# Editing a nanobody against UPF0102 protein LY60_00776

The target was UPF0102 protein LY60_00776 from Bacillota, possibly a single domain of it.

Target sequence: MDHKNKGYEYEKIAEKYLMENNFIVKHKNFLCRLGEIDIIAEKDGVTHFIEVKGRINTKNGYPREAVTPYKQRRIISAAKYYLMQIGRDDIFCQFDVVEIIKEENSINIVENAFWLSS

Starting nanobody, numbered sequentially along the chain: QVQLQESGGGLVQAGGSLRLSCAASGTISSSRLMGWYRQAPGKERELVAGILSSGSTFYADSVKGRFTISRDNAKNTVYLQMNSLKPEDTAVYYCAVDNSEDLDSPRLDLYWGQGTQVTVSS

Computed backbone of the complex, before any changes:
Amino acid sequence: MDHKNKGYEYEKIAEKYLMENNFIVKHKNFLCRLGEIDIIAEKDGVTHFIEVKGRINTKNGYPREAVTPYKQRRIISAAKYYLMQIGRDDIFCQFDVVEIIKEENSINIVENAFWLSS
Amino acid sequence: QVQLQESGGGLVQAGGSLRLSCAASGTISSSRLMGWYRQAPGKERELVAGILSSGSTFYADSVKGRFTISRDNAKNTVYLQMNSLKPEDTAVYYCAVDNSEDLDSPRLDLYWGQGTQVTVSS
């Protein structure tokens, strides 16, 4: 609800950060029946599937807190669908979290934050 | 290494049905991501349907509601039931299997079959 508008703002911040760090942003808000991915980007031949986590402050914990197993499965499912649509034989990928704490003006990327568990 | 053998292609009139099979052999887990692609003359190979290691399925918009992918894990075989076939479904259909380990390898590494021709006459 309220998080929807804040989520859009955080995704814009994350996109800018990624571009400043030499990522090529391929998609924002990639949606399919299997799930959704906030940002898909490429850097150095690797495809990054990125979840954006943001908070105004740290009162309710840090954004780097684990993406739930349910959310992980949906992101991984959408990612595999995306990779299959490309249809190349050998595509390397990773799953990252971009953390944003607005009142601290902090933004960090947690690389390889999760993999498919089952 | 993985070997894939497609079967079930052929000539069929529009509105008809075909069932493609793809048997995977060699060193392969029964829970791998598998899918069907097709390539019409002069066009790029395109994804038709896939089935994830979890069992979740997905389809290209052009075949949704008409095609159904399924898997027999005991036989390492994936099927594509194609109903209400149209002339634009004419293509060589390829089976693909992800040769990477889903949990231990953050990549997609597709191995391909030799393909089976599907021809839909008007």

All structures and binding effects described here come from computation, not experiment.

## Round 1: F58S + D109N

Binder F58, in CDR2, lay against target L34, Y81 and M84, while D109, in CDR3, sat near the like charge of target D90. The variant ranked worse than the starting design, the first incumbent, and could not be placed reliably. Losing the aromatic ring may have outweighed any relief of repulsion, but the edits were not separated.

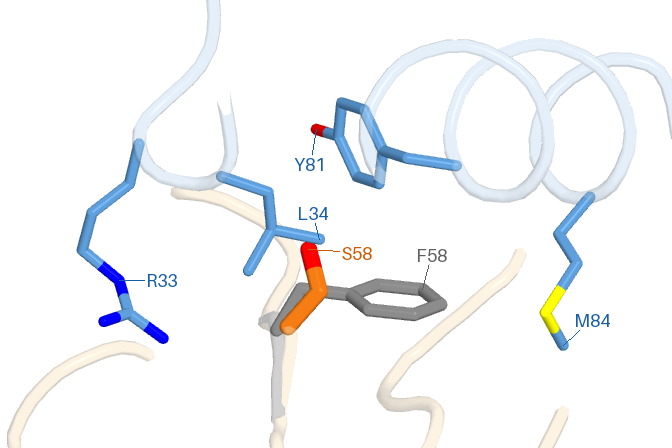
F58S near target L34, Y81 and M84, overlaid on the incumbent's pose, with the old side chain gray, the new one orange and target residues blue. Dashes in these pictures mark polar contacts in a single prediction; some don't hold up in repeat predictions, and the text doesn't count them.

## Round 2: F58Y + D109Y

The same binder positions, one on the hydrophobic patch and one beside target D90, both became tyrosine. Predicted affinity was far lower, and the binding mode was uncertain. Position 58 kept its ring, so the added hydroxyl, the bulk at 109, or both may have fitted poorly.

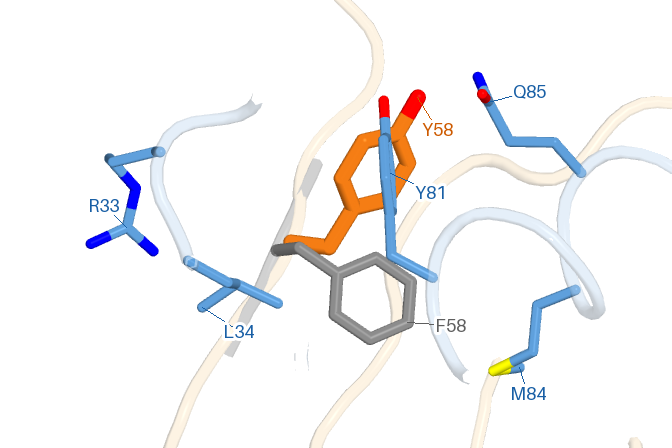
F58Y overlaid on the incumbent's pose, near target L34, Y81 and M84.

## Round 3: Y59L + L108D

Binder Y59, in CDR2, only grazed target Y81. L108, in CDR3, rested on target L83 and M84 and shared a backbone hydrogen bond with target I91. The pair ranked far worse, with no dependable pose. Putting a carboxylate in hydrophobic surroundings was a plausible cause, though Y59L may have contributed.

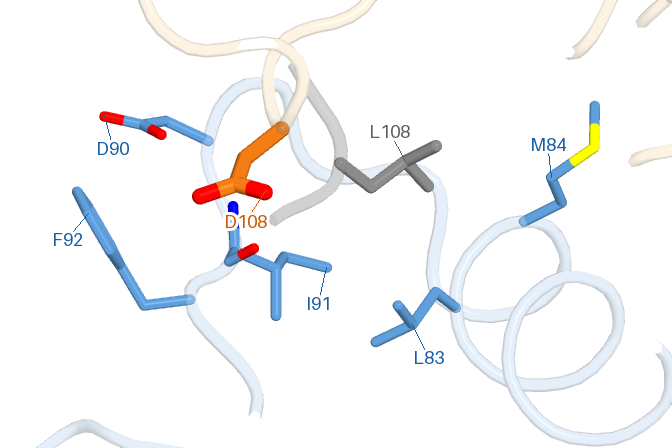
L108D overlaid on the incumbent's pose, near target L83, M84 and I91.

## Round 4: R107M + L110N

In CDR3, R107 formed a salt bridge with target D90, leaned on target F92 and hydrogen-bonded through its backbone to target K80. Binder L110 touched target G87. Predicted affinity fell sharply, and the complex was modelled without confidence. Methionine cannot form the salt bridge and asparagine offers less nonpolar surface, so either edit could have mattered.

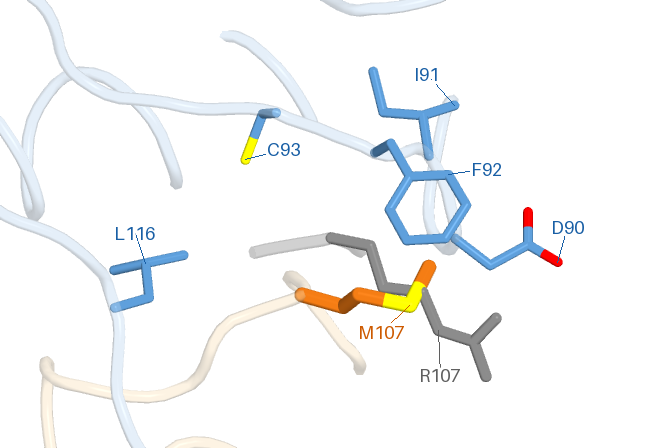
R107M beside target D90, I91 and F92.

## Round 5: D109N + L110Y

These edits neutralized the binder aspartate near target D90 and enlarged the leucine touching target G87. The design ranked worse, and its placement was unreliable. Tyrosine may have crowded the target loop, masking any benefit of removing the charge.

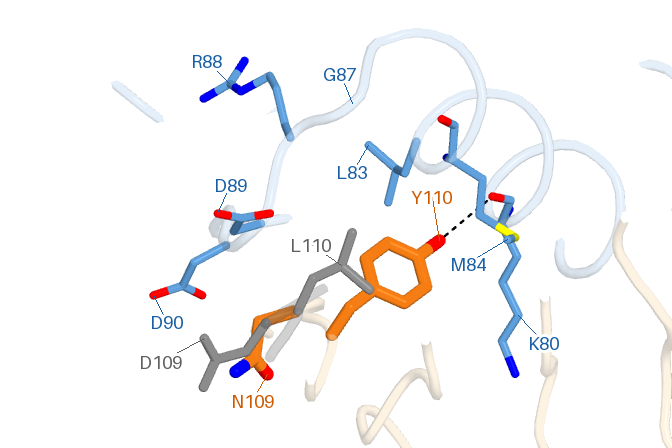
D109N and L110Y near target M84, G87, D89 and D90.

## Round 6: G35R

Binder G35, in CDR1, made only marginal contact with target M84. With arginine there, predicted affinity was much lower and no trustworthy pose emerged. The absence of a side chain probably left room for the target methionine, which a long, charged residue would take away.

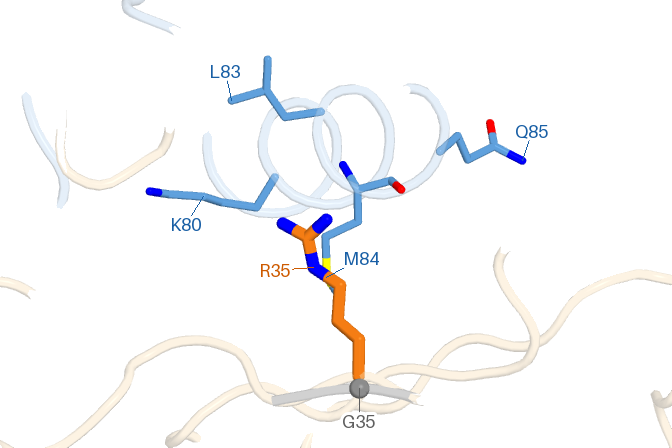
G35R overlaid on the incumbent's pose, near target K80, L83 and M84.

## Round 7: G35F + D109L

Hydrophobic residues replaced the binder glycine by target M84 and the aspartate by target D90. This variant ranked far worse and lacked a convincing pose. Together with round 6, it suggested that position 35 had little room for bulk of any chemistry, although D109L confounded the comparison.

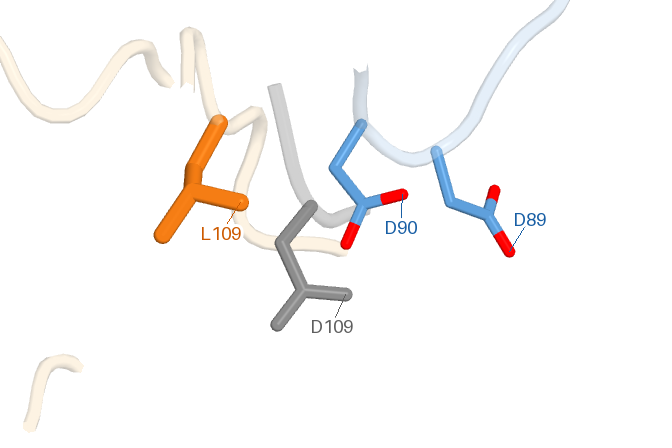
D109L beside target D89 and D90.

## Round 8: L103W

Binder L103, in CDR3, just brushed target W115. Tryptophan lowered the predicted affinity and left the pose in doubt. So slight an original contact did not explain the loss, though the larger ring might have disturbed the loop.

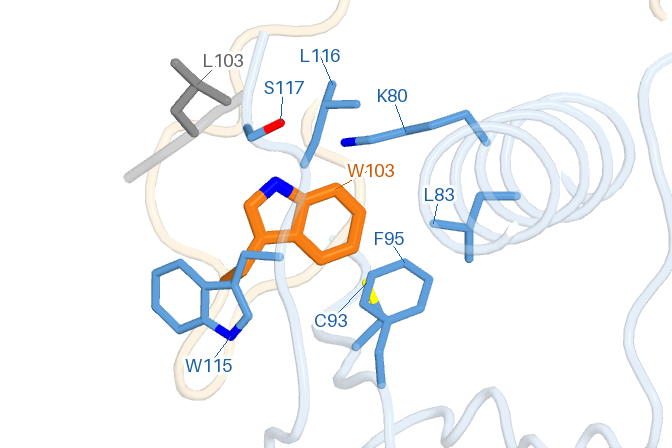
L103W overlaid on the incumbent's pose, near target W115 and L116.

## Round 9: P106N

Binder P106, in CDR3, lay against target C93 and W115 and formed a backbone hydrogen bond with that cysteine. The edit ranked better and became the incumbent.

N106 kept those contacts and added hydrogen bonds to target N112 and the backbone of target L116. An amide can engage polar groups that a proline ring cannot, which probably helped. Around target K80, binder L52 gained contact, while binder L33, the D98 salt bridge and the R107 backbone bond disengaged.

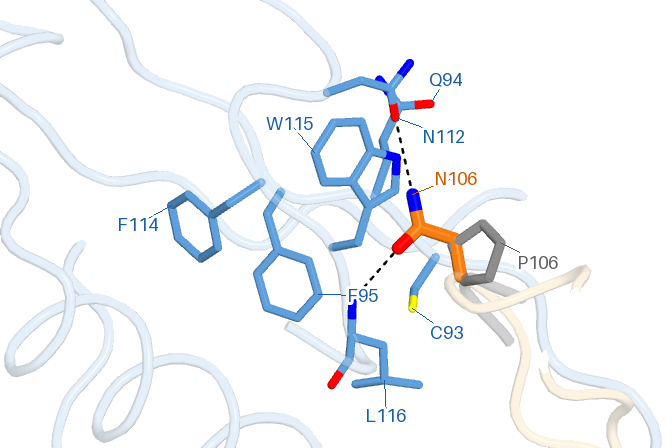
P106N among target C93, N112, W115 and L116.

## Round 10: L108G + L110N

In the new incumbent, binder L108 still touched target L83 and M84 and bonded to the target I91 backbone, while L110 lay on target M84. Replacing both gave a far worse ranking and no reliable pose. The likely cost was lost hydrophobic cover over the target helix, perhaps with a floppier CDR3.

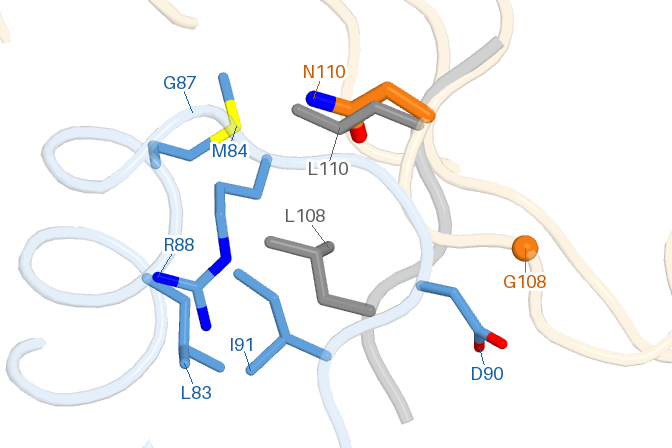
L108G and L110N overlaid on the incumbent's pose, near target L83, M84 and I91.

## Round 11: F58K

Binder F58, still against target L34, Y81 and M84, was changed alone to lysine. Predicted affinity dropped steeply, and the docking was uncertain. A flexible, charged chain was presumably a poor substitute for a flat ring on this nonpolar surface.

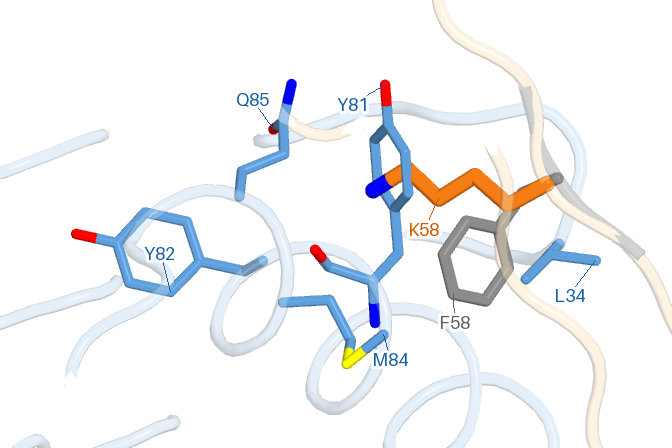
F58K overlaid on the incumbent's pose, near target L34, Y81 and M84.

## Round 12: L108P + L110M

Nonpolar residues replaced binder L108, which met target L83, M84 and I91, and L110, which met target M84. The result ranked far worse, without a credible pose. Proline lacks a backbone NH and may have broken the pairing with target I91, but the effect of methionine was not isolated.

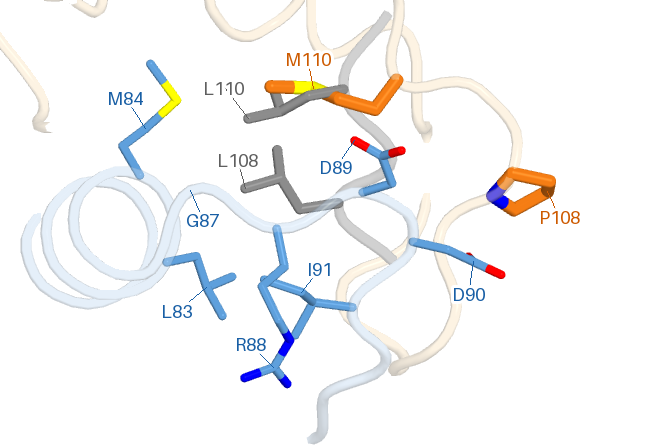
L108P and L110M overlaid on the incumbent's pose, near target L83, M84 and I91.

## Round 13: S29L + D109R

Binder S29, in CDR1, had no persistent target contact, and D109 now only skimmed target D89. Predicted affinity was higher, and both edits were carried forward.

R109 settled against target D90, binder L33 regained target K80, and L29 stayed out of steady contact. A positive side chain plausibly suited this acidic stretch, although R109 showed no salt bridge and an indirect effect of S29L remained possible.

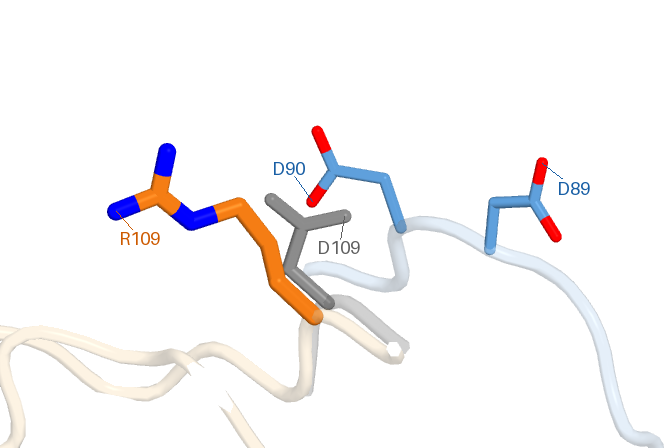
D109R beside target D89 and D90.

## Round 14: S54N + D102E

Neither binder S54, in CDR2, nor D102, in CDR3, touched the target consistently. The variant ranked better and replaced the incumbent.

N54 reached target L34, whereas E102 made no lasting contact. Binder L33 gained target Y81, and binder D98 again touched and salt-bridged target K80. Binder Y37 lost its packing with target M84, and binder L52 left target S77 and K80. This small rearrangement may explain the gain, which could not be assigned to either edit.

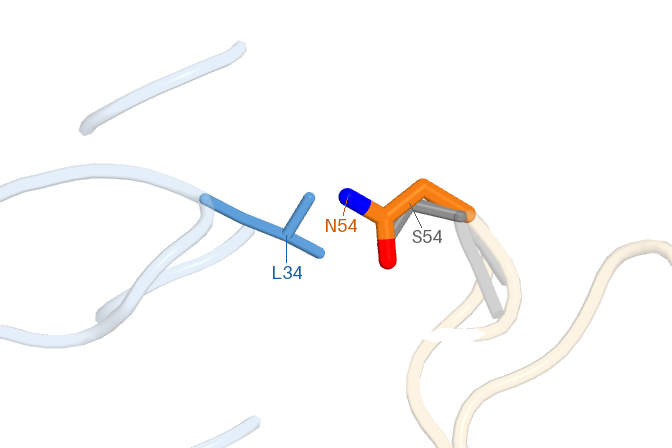
S54N beside target L34, with the old binder overlaid on the new pose.

## Round 15: N99R + E102D

Binder N99 and E102, both in CDR3, lacked stable target contacts, and the second edit restored the original aspartate. Predicted affinity was lower.

Neither new residue engaged the target, yet much of the previous rearrangement reversed, including the contact between binder N54 and target L34. These positions may have acted through loop shape, but their own contacts offered no explanation.

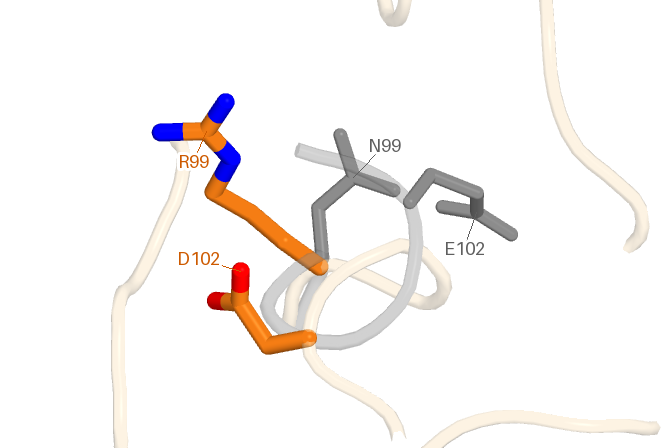
N99R and E102D, with the old binder overlaid on the new pose and no target residue close enough to draw.

## Round 16: F58G

Binder F58 now rested on target Y81 and M84. Removing its side chain made the design rank far worse.

G58 hardly reached target Y81, and contacts from binder L33 to target Y81 and binder N54 to target L34 disappeared. Gains in CDR3, including a backbone bond from S105 to target L116, did not compensate. The ring probably anchored this side of the interface.

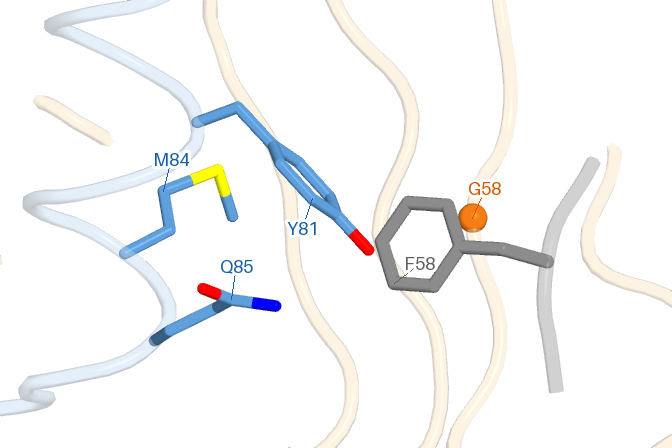
F58G near target Y81, M84 and Q85.

## The final design

The best design came from round 14 and carried S29L + S54N + D102E + P106N + D109R. It ranked far better than the start, with a confidently predicted interface.

Final sequence: QVQLQESGGGLVQAGGSLRLSCAASGTILSSRLMGWYRQAPGKERELVAGILSNGSTFYADSVKGRFTISRDNAKNTVYLQMNSLKPEDTAVYYCAVDNSEELDSNRLRLYWGQGTQVTVSS

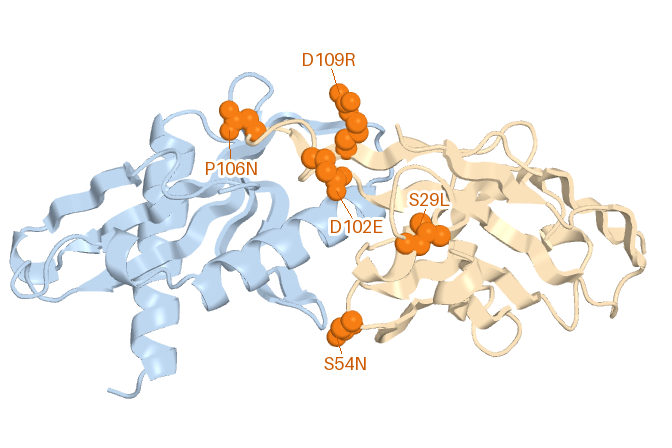
The final complex, with the target pale blue, the binder pale orange and side chains differing from the start as orange spheres.

## What this target wants from a binder

The predictions favored hydrophobic cover over the target helix bearing Y81, L83 and M84, supplied by binder L33, F58 and L110. Binder L108 finally sat among target F49, A79, I91, C93 and L116. Backbone bonds from binder 106, 108 and 110 to target C93, I91 and D89 aligned CDR3 along the target's edge. Asparagine was preferred to proline at 106, although its added hydrogen bonds did not persist in the final model.

The favored designs also matched charges. Binder R45 and R107 formed salt bridges with target D89 and D90, respectively, with R109 alongside, while binder D98 and E101 paired with target K80. Framework Y37 and W112 hydrogen-bonded to the target M84 backbone and target D89.

The predictions argued against bulk at binder 35, tryptophan at 103, and small or charged replacements for F58. They also favored keeping R107, L108 and L110, though these were only ever changed in paired edits.